# Designing a minibinder against a Microbacterium methyltransferase

The target is a class I SAM-dependent methyltransferase from Microbacterium, possibly just one domain of the protein.

Target sequence: MRLGSAEELPLDDGSMDAVVFGQAWHWVEPGAASREAARVLRPGGVLGLIWNLRDEHVDWVARMTAVMHPSSAEAMFADDGPRVATPFGGLERSRFRWTRSMSRADLFAMVRSRSYIITAAPEERARIEAELSDLFDEIGALGDARIELPYVTEAFRATRP

Starting minibinder, 63 residues: MKLKEGDFYNLHFPKDRVLIILDAELPAEIFEENIKYLIKEGYEVIIYAMNEDGEFELIEKYN

Modelled complex:
């Protein structure tokens, strides 16, 4: 069931106290989406933009991302980060690092859930999984061992005037 | 997933209605704990999943 888009929400004016985009704002046209978010928010309501990104300052994480192909969220943060438009003034940014405990099986499940991997030809998928298998061997993700996958949360807040 | 400082912590309203729009292509697990937190705290939550074209559909509604 499809109910709308970020530029035309099926919600009344001033009906929301907060609007939060989780790993999603990079898909929108920020001018129109800002106006629509502001429309549905009450005055003083909050627009929140949140991403949980794998921390590519860690070498093995960058190598894994390169094999899986970067998402458009990762591409946006390599550029200028998120933007909002009128009527929002600016964004307050918070960030913090955390880790996710992952087994080898967990890492492969994560990789196999990516659209790029799901749609890859069988030969390409096999090549990718072999490269990741070698990488996971190198970092010690063996058997039932658990490794810490580092993440950075990027959180932004703007208040509707 | 663990949302800490700089996340939802400043959402202090008498009647809190929260619209959440998530990327349909990413594991929902990343935000599941945040959504559970809001529901447990009594927020009214509407959740949509959005694809890369900006089209989305209602996933859940909690009140």
């Amino acid at each position: 069931m499809r109910l709308g888009s970020a530029e035309e929400l099926p919600l009344d004016d001033g009906s929301m106290d907060a609007v939060v985009f989780g790993q999603a704002w990079h898909w929108v046209e920020p001018g129109a989406a800002s106006r629509e978010a502001a429309r549905v928010l009450r005055p003083g309501g909050v627009l929140g933009l949140i991403w949980n990104l794998r921390d590519e300052h860690v070498d093995w994480v960058a190598r894994m991302t390169a094999v899986m192909h970067p998402s458009s969220a990762e591409a946006m943060f390599a550029d200028d980060g998120p933007r909002v438009a009128t009527p929002f003034g600016g964004l307050e940014r918070s960030r913090f690092r955390w880790t996710r405990s992952m087994s080898r099986a967990d890492l492969f499940a994560m990789v196999r859930s990516r659209s790029y991997i799901i749609t890859a030809a069988p030969e390409e998928r096999a090549r990718i999984e072999a490269e990741l298998s070698d990488l996971f061997d190198e970092i010690g993700a063996l058997g039932d061992a658990r490794i810490e996958l580092p993440y950075v949360t990027e959180a932004f807040r703007a208040t509707r005037p | 997933m663990k949302l800490k400082e700089g996340d939802f912590y400043n959402l202090h309203f008498p009647k809190d209605r929260v619209l959440i729009i998530l990327d349909a292509e990413l594991p929902a697990e990343i935000f599941e704990e945040n959504i559970k937190y809001l529901i447990k705290e009594g927020y009214e939550v509407i959740i949509y999943a959005m694809n890369e074209d900006g089209e989305f559909e209602l996933i859940e509604k909690y009140n």

The site centers on the target strand from Ala18 to Gly22, where the binder's first strand lies alongside and forms backbone hydrogen bonds. Nearby are the target's loop residues Met16 and Asp17, helical Trp27 and strand residue Ile50.

Every structure and outcome here is computed, and none has been measured. Each variant is compared with the parent sequence, meaning the best design up to that point.

## A24P

Is A24P predicted to strengthen or weaken binding?

Prediction: Weaken it.

Neither alanine nor proline at this binder loop position holds a steady target contact. Elsewhere, binder Leu3 reaches target Phe96, but binder Leu19, Leu22 and Met50 each lose a contact. Proline's restricted backbone may strain the loop leaving the first strand.

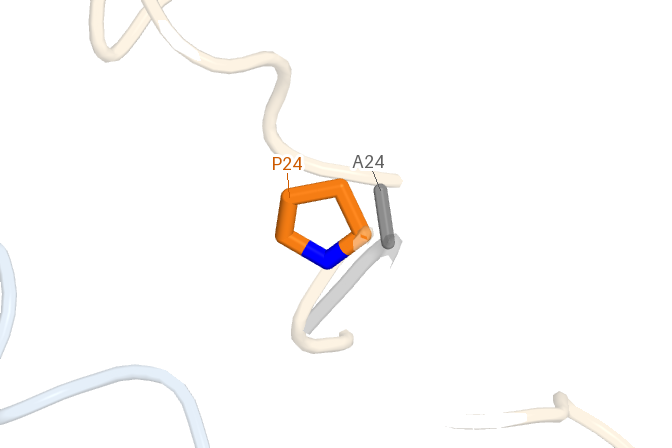
A24P, with the old side chain in gray and the new in orange; target residues, blue in these close-ups, are too distant to appear. The close-ups each come from a single predicted structure, whose polar contacts are dashed; the discussion ignores those that don't recur across predictions.

## L22S

Should L22S be considered a gain-of-binding variant?

Prediction: No, it is expected to lose binding.

Leu22, in the binder's first strand, rests against target Gly22. Serine only grazes target Gly22 and Ala24, and the salt bridge from binder Glu29 to target Arg100 disappears. A small polar side chain probably covers the exposed glycine poorly.

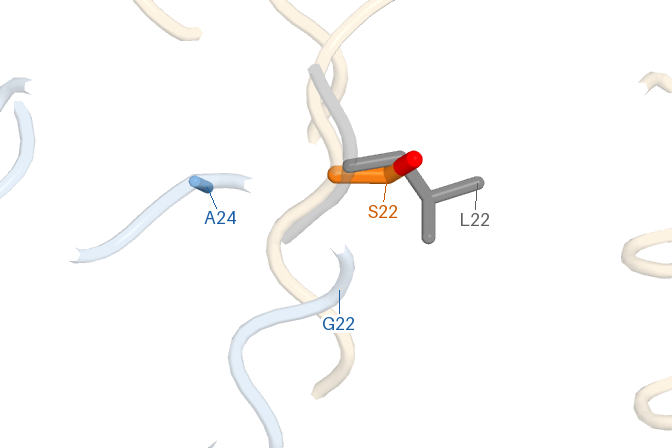
L22S beside target Gly22 and Ala24.

## R17N/L22S/F31A

What happens to binding when the binder carries R17N/L22S/F31A?

Prediction: It probably deteriorates sharply.

The binder can no longer be placed reliably. In the parent sequence, its Arg17 engages target Ser15 through Ala18, Leu22 covers target Gly22, and helical Phe31 meets target Gly22, Gln23 and Ile50. Losing two large hydrophobic side chains is a plausible cause, though the substitutions are not separated here.

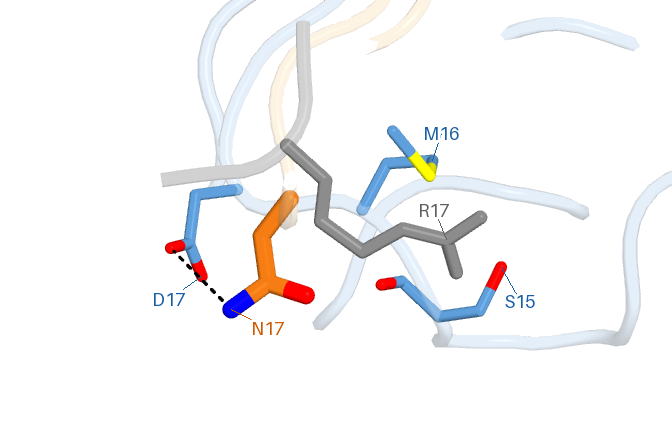
R17N near target Ser15, Met16 and Asp17.

## K15N/F31N/E52L

Is K15N/F31N/E52L predicted to strengthen or weaken binding?

Prediction: Weaken it.

No dependable binding arrangement emerges. Binder Lys15 originally just brushes target Asp17, while Glu52 leans on target Trp27. Exchanging the ring of binder Phe31 for a small amide could undo hydrophobic packing, but any of the three substitutions may contribute.

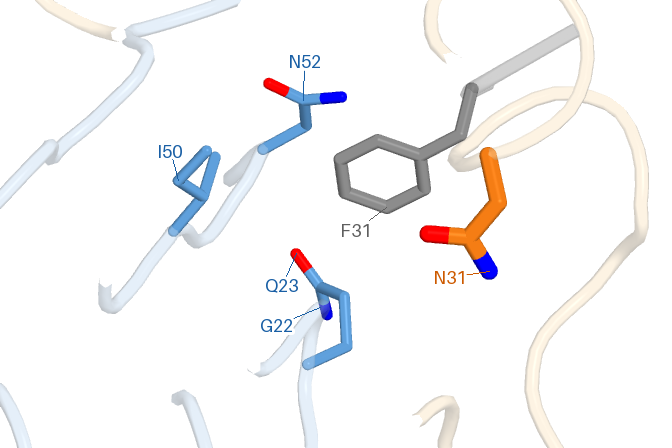
F31N with target Gly22, Gln23, Ile50 and Asn52.

## E52D

Should E52D be considered a gain-of-binding variant?

Prediction: No, modelled binding is neutral.

Aspartate keeps both the charge of this binder loop residue and its contact with target Trp27, so the extra length of glutamate seems dispensable. The parent sequence stays.

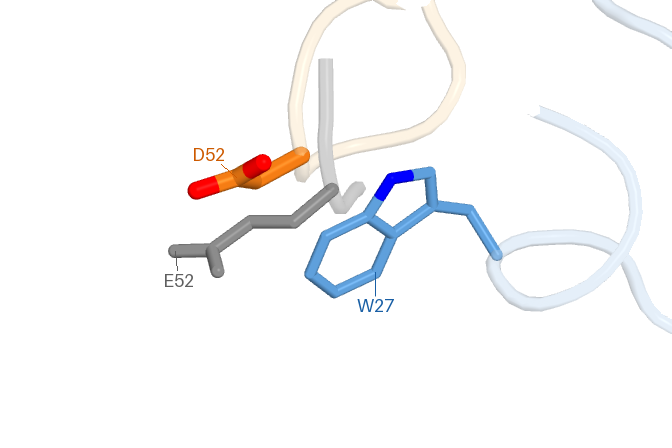
E52D next to target Trp27.

## L19I/F31L/F56Y

What happens to binding with L19I/F31L/F56Y?

Prediction: It probably deteriorates.

These substitutions look conservative, yet the binder's placement becomes uncertain. Its strand residue Leu19 normally nestles among target Leu9, Leu11, Met16 and Val19, Phe31 reaches target Ile50, and Phe56 lies along target Gly4, Ser5, Ala6 and Leu9. Altered branching, a lost ring or an added hydroxyl could each spoil a close fit.

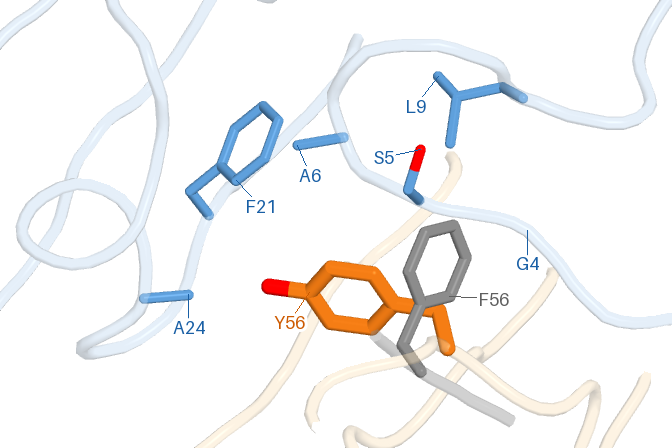
F56Y with target Gly4, Ser5, Ala6, Leu9, Phe21 and Ala24.

## I21A

Is I21A predicted to strengthen or weaken binding?

Prediction: Weaken it.

Binder Ile21 forms backbone hydrogen bonds with target Val20 and Gly22 and presses against target Phe21. With alanine, the complex is no longer modelled confidently. Alanine could make the same backbone bonds, so the strand pairing appears to need side-chain bulk as well.

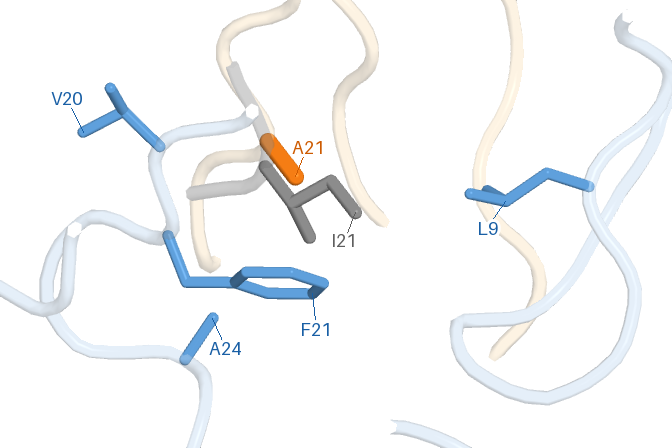
I21A among target Leu9, Val20, Phe21 and Ala24.

## K4A/R17Y/E52F

Should K4A/R17Y/E52F be considered a gain-of-binding variant?

Prediction: No, it is expected to lose binding.

Binder Ala4 gives up lysine's faint touch on target Phe96, and Phe52 meets target Trp27 as glutamate does. Binder Tyr17 keeps the backbone pairing but lacks arginine's hydrogen bond to the target Ser15 backbone, while Phe8 loses target Val20. The added rings find no new partners, although no single substitution can be blamed.

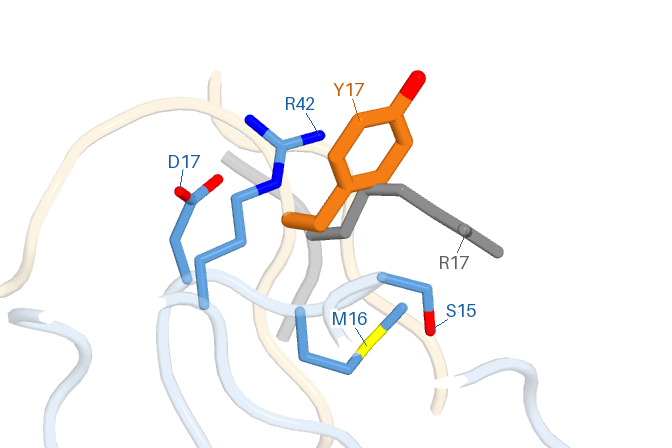
R17Y near target Ser15, Met16, Asp17 and Arg42.

## K4N/P27G/E52M

What happens to binding with K4N/P27G/E52M?

Prediction: It probably improves.

Binder Asn4 has no steady target contact, nor does either residue at position 27 in the binder's first helix. Met52 retains the contact with target Trp27, and binder Glu25 gains a hydrogen bond to the target Ser115 backbone. Methionine may suit the indole ring and glycine may relax the helix, but the gain belongs to the set. All three enter the parent sequence.

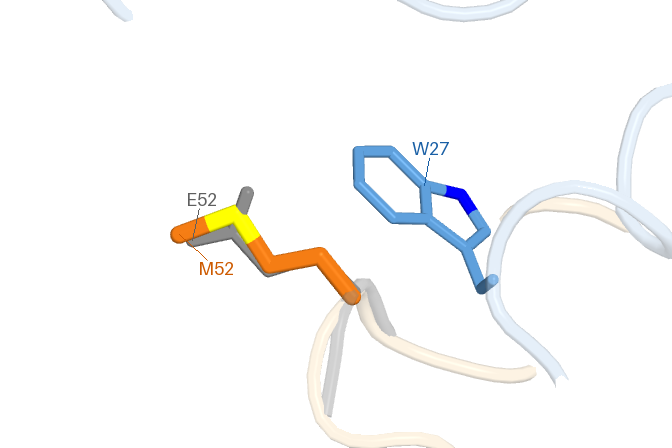
E52M against target Trp27.

## D23F

Is D23F predicted to strengthen or weaken binding?

Prediction: Weaken it.

At the end of the binder's first strand, Asp23 hydrogen-bonds to target Trp27. Phenylalanine touches target Gln23 and Trp27 and keeps the backbone pairing with Gly22, but cannot make that side-chain bond. Binder Glu25 also loses its link to the target Ser115 backbone. A polar acceptor seems more useful here than a ring.

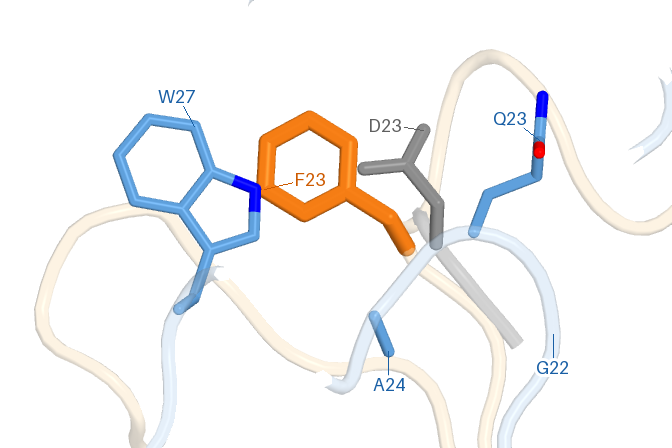
D23F with target Gly22, Gln23, Ala24 and Trp27.

## R17N

Should R17N alone be considered a gain-of-binding variant?

Prediction: Yes, it is expected to gain binding.

Binder Asn17 trades arginine's hydrogen bond to target Ser15 for a side-chain bond to target Asp17, preserving the backbone pairing. Binder Asp16 no longer crowds the like charge of target Asp17, and binder Leu11 gains contacts with target Gly48 and Arg157. The compact residue may let this loop settle better. R17N joins the parent sequence.

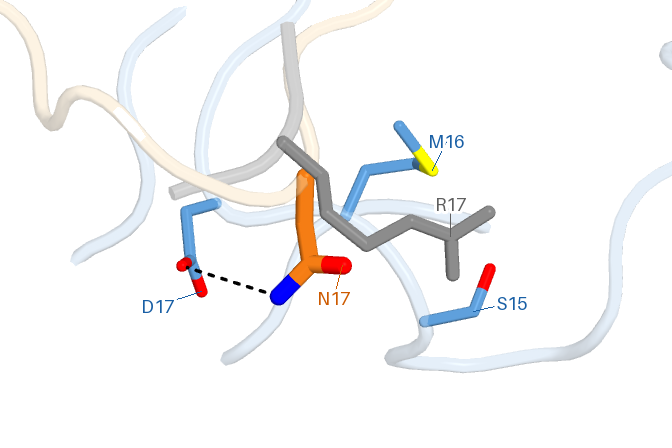
R17N beside target Ser15, Met16 and Asp17.

## N17T

What happens to binding when the binder carries N17T?

Prediction: It probably deteriorates sharply.

Threonine keeps the backbone pairing with target Asp17 and Ala18, but loses the side-chain bond, and binder Asp16 again approaches the negative charge of target Asp17. Small and polar is apparently not enough: threonine's branch near the backbone may favor a different loop shape.

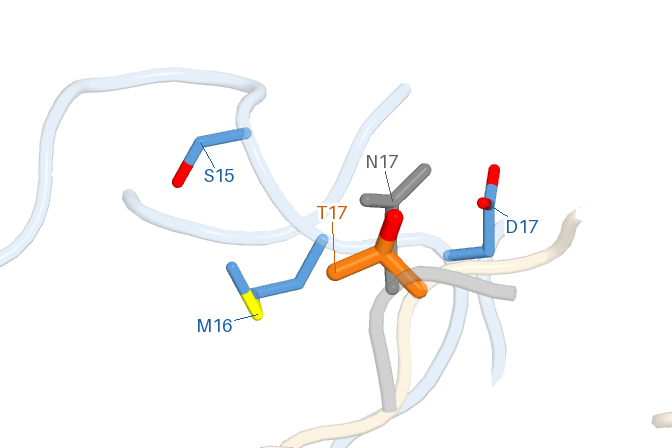
N17T near target Ser15, Met16 and Asp17.

## I20T

Is I20T predicted to strengthen or weaken binding?

Prediction: Weaken it greatly.

Binder Ile20 only skims target Val20, yet threonine leaves the binder without a reliable placement. So light a contact does not explain the loss. Isoleucine may instead support the binder's own core, holding the pairing strand in shape.

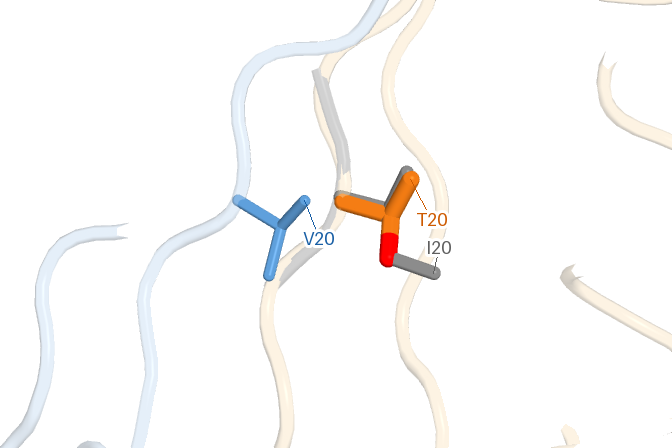
I20T beside target Val20.

## D7H

Should D7H be considered a gain-of-binding variant?

Prediction: No, computed binding stays about level.

Binder loop residue Asp7 is marginally in touch with target Ile50, and histidine has no steady partner. Binder Glu25 regains its bond to the target Ser115 backbone, while Asn17 loses its side-chain bond to target Asp17. The substitution is not kept.

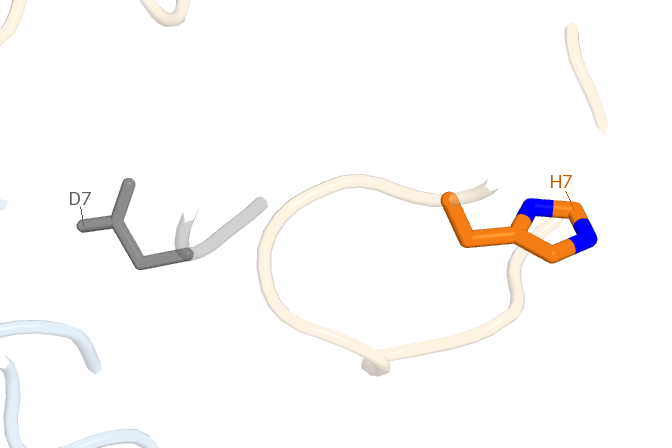
D7H, with the old binder overlaid on the new pose and no target residue near enough to draw.

## P14K

What happens to binding with P14K?

Prediction: It probably improves.

Like proline, lysine in this binder loop contacts target Asp17. Its positive charge and freer backbone may suit that acidic neighbor, although no salt bridge appears. Farther away, binder Leu3 reaches target Trp98, and binder Ile30 and Asn34 hydrogen-bond to target Asn52. Binder Asn17 loses its side-chain bond, so that bond seems inessential. P14K is carried forward.

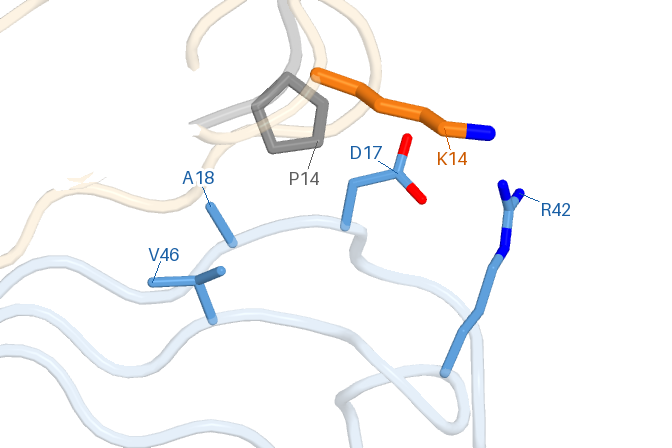
P14K with target Asp17, Ala18, Arg42 and Val46.

## A24P

Is A24P predicted to strengthen or weaken binding in the current parent sequence?

Prediction: Weaken it greatly.

Binder position 24 again has no steady target contact. Despite some new contacts, binder Leu3, Tyr9 and Asn10 lose their links to target Trp98, Thr153 and Ser94, respectively. Proline's cost in both backgrounds points to an indirect effect on backbone shape.

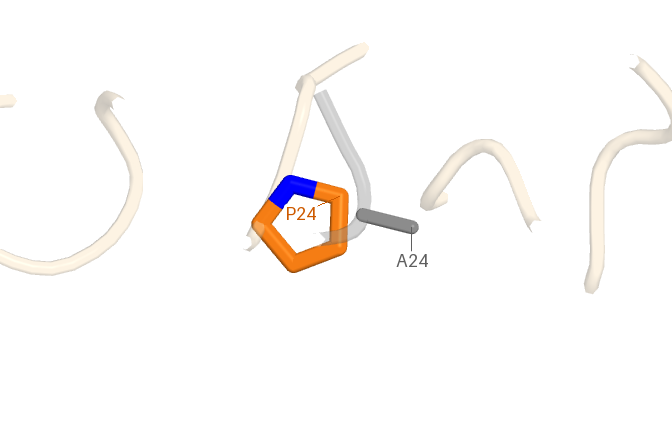
A24P, with no target residue close enough to show.

## N4K/L22S/A24P

Should N4K/L22S/A24P be considered a gain-of-binding variant?

Prediction: No, a large loss is expected.

The binder finds no convincing position on the target. Of the replaced residues, only Leu22 makes steady contact, with target Gly22. L22S and A24P are each unfavorable alone and probably contribute here, while the effect of restoring Lys4 is unresolved.

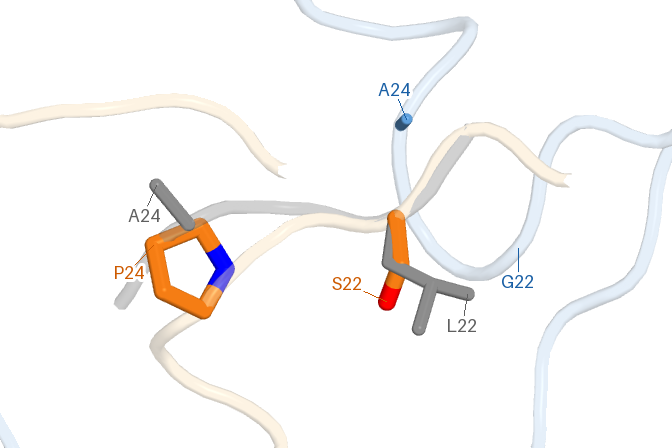
L22S and A24P near target Gly22 and Ala24.

## G27P

What happens to binding with G27P?

Prediction: It probably deteriorates.

Neither residue at this binder helix position steadily touches the target, but restoring proline shifts the pose. Binder Leu3, Glu5 and Phe8 lose target Trp98, Phe96 and Ile50, respectively, as Asn10 moves to target Leu3 and Ser5. This suggests that glycine helps indirectly, perhaps through flexibility.

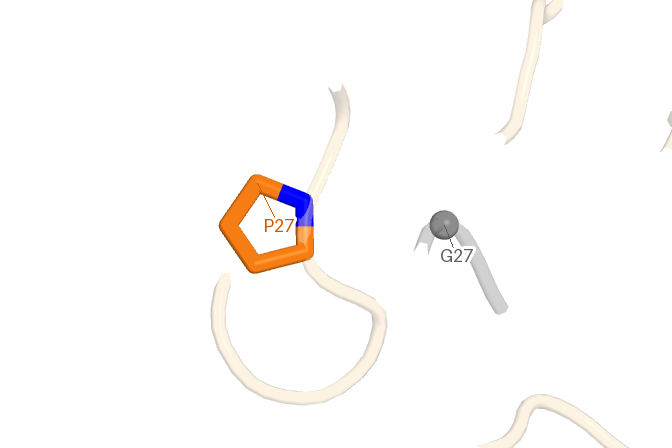
G27P, with the old binder superimposed on the new pose and no target residue within drawing range.

## What this target wants from a binder

The best design carries K4N/P14K/R17N/P27G/E52M. Its interface is modelled confidently, and its predicted binding is far better than the starting design's.

Final sequence: MKLNEGDFYNLHFKKDNVLIILDAELGAEIFEENIKYLIKEGYEVIIYAMNMDGEFELIEKYN

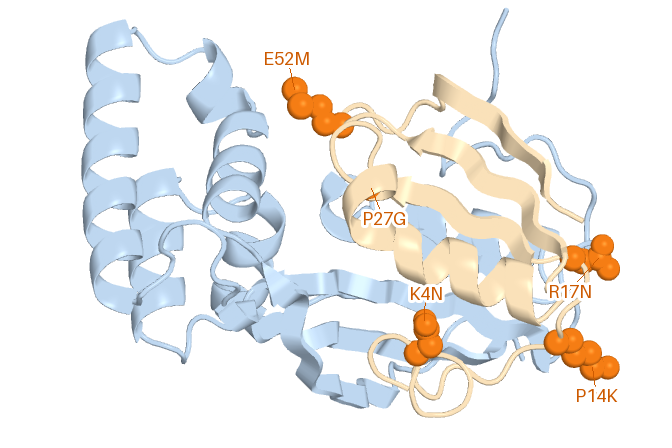
The final complex, with the target in pale blue, the binder in pale orange and side chains that differ from the start as orange spheres.

The predictions favor a binder whose residues 17 to 23 pair with the target backbone from Asp17 to Gly22. That strand prefers sizeable hydrophobic side chains at Ile20, Ile21 and Leu22, ending with Asp23 as a hydrogen-bond acceptor for target Trp27.

Binder Leu19, Phe31 and Phe56 supply broad hydrophobic contacts and look worth preserving, although they are only changed in combinations. Binder residues 8 to 13 extend the interface over target Val20, Ile50, Phe96 and Arg157, and Met50 and Met52 flank target Trp27.

Near target Asp17, the predictions favor lysine at binder position 14 and asparagine at 17, while positions 7 and 52 tolerate some change. They argue against shrinking the strand's hydrophobic residues or making them polar, and against threonine at binder position 17, phenylalanine at 23, and proline at 24 or 27.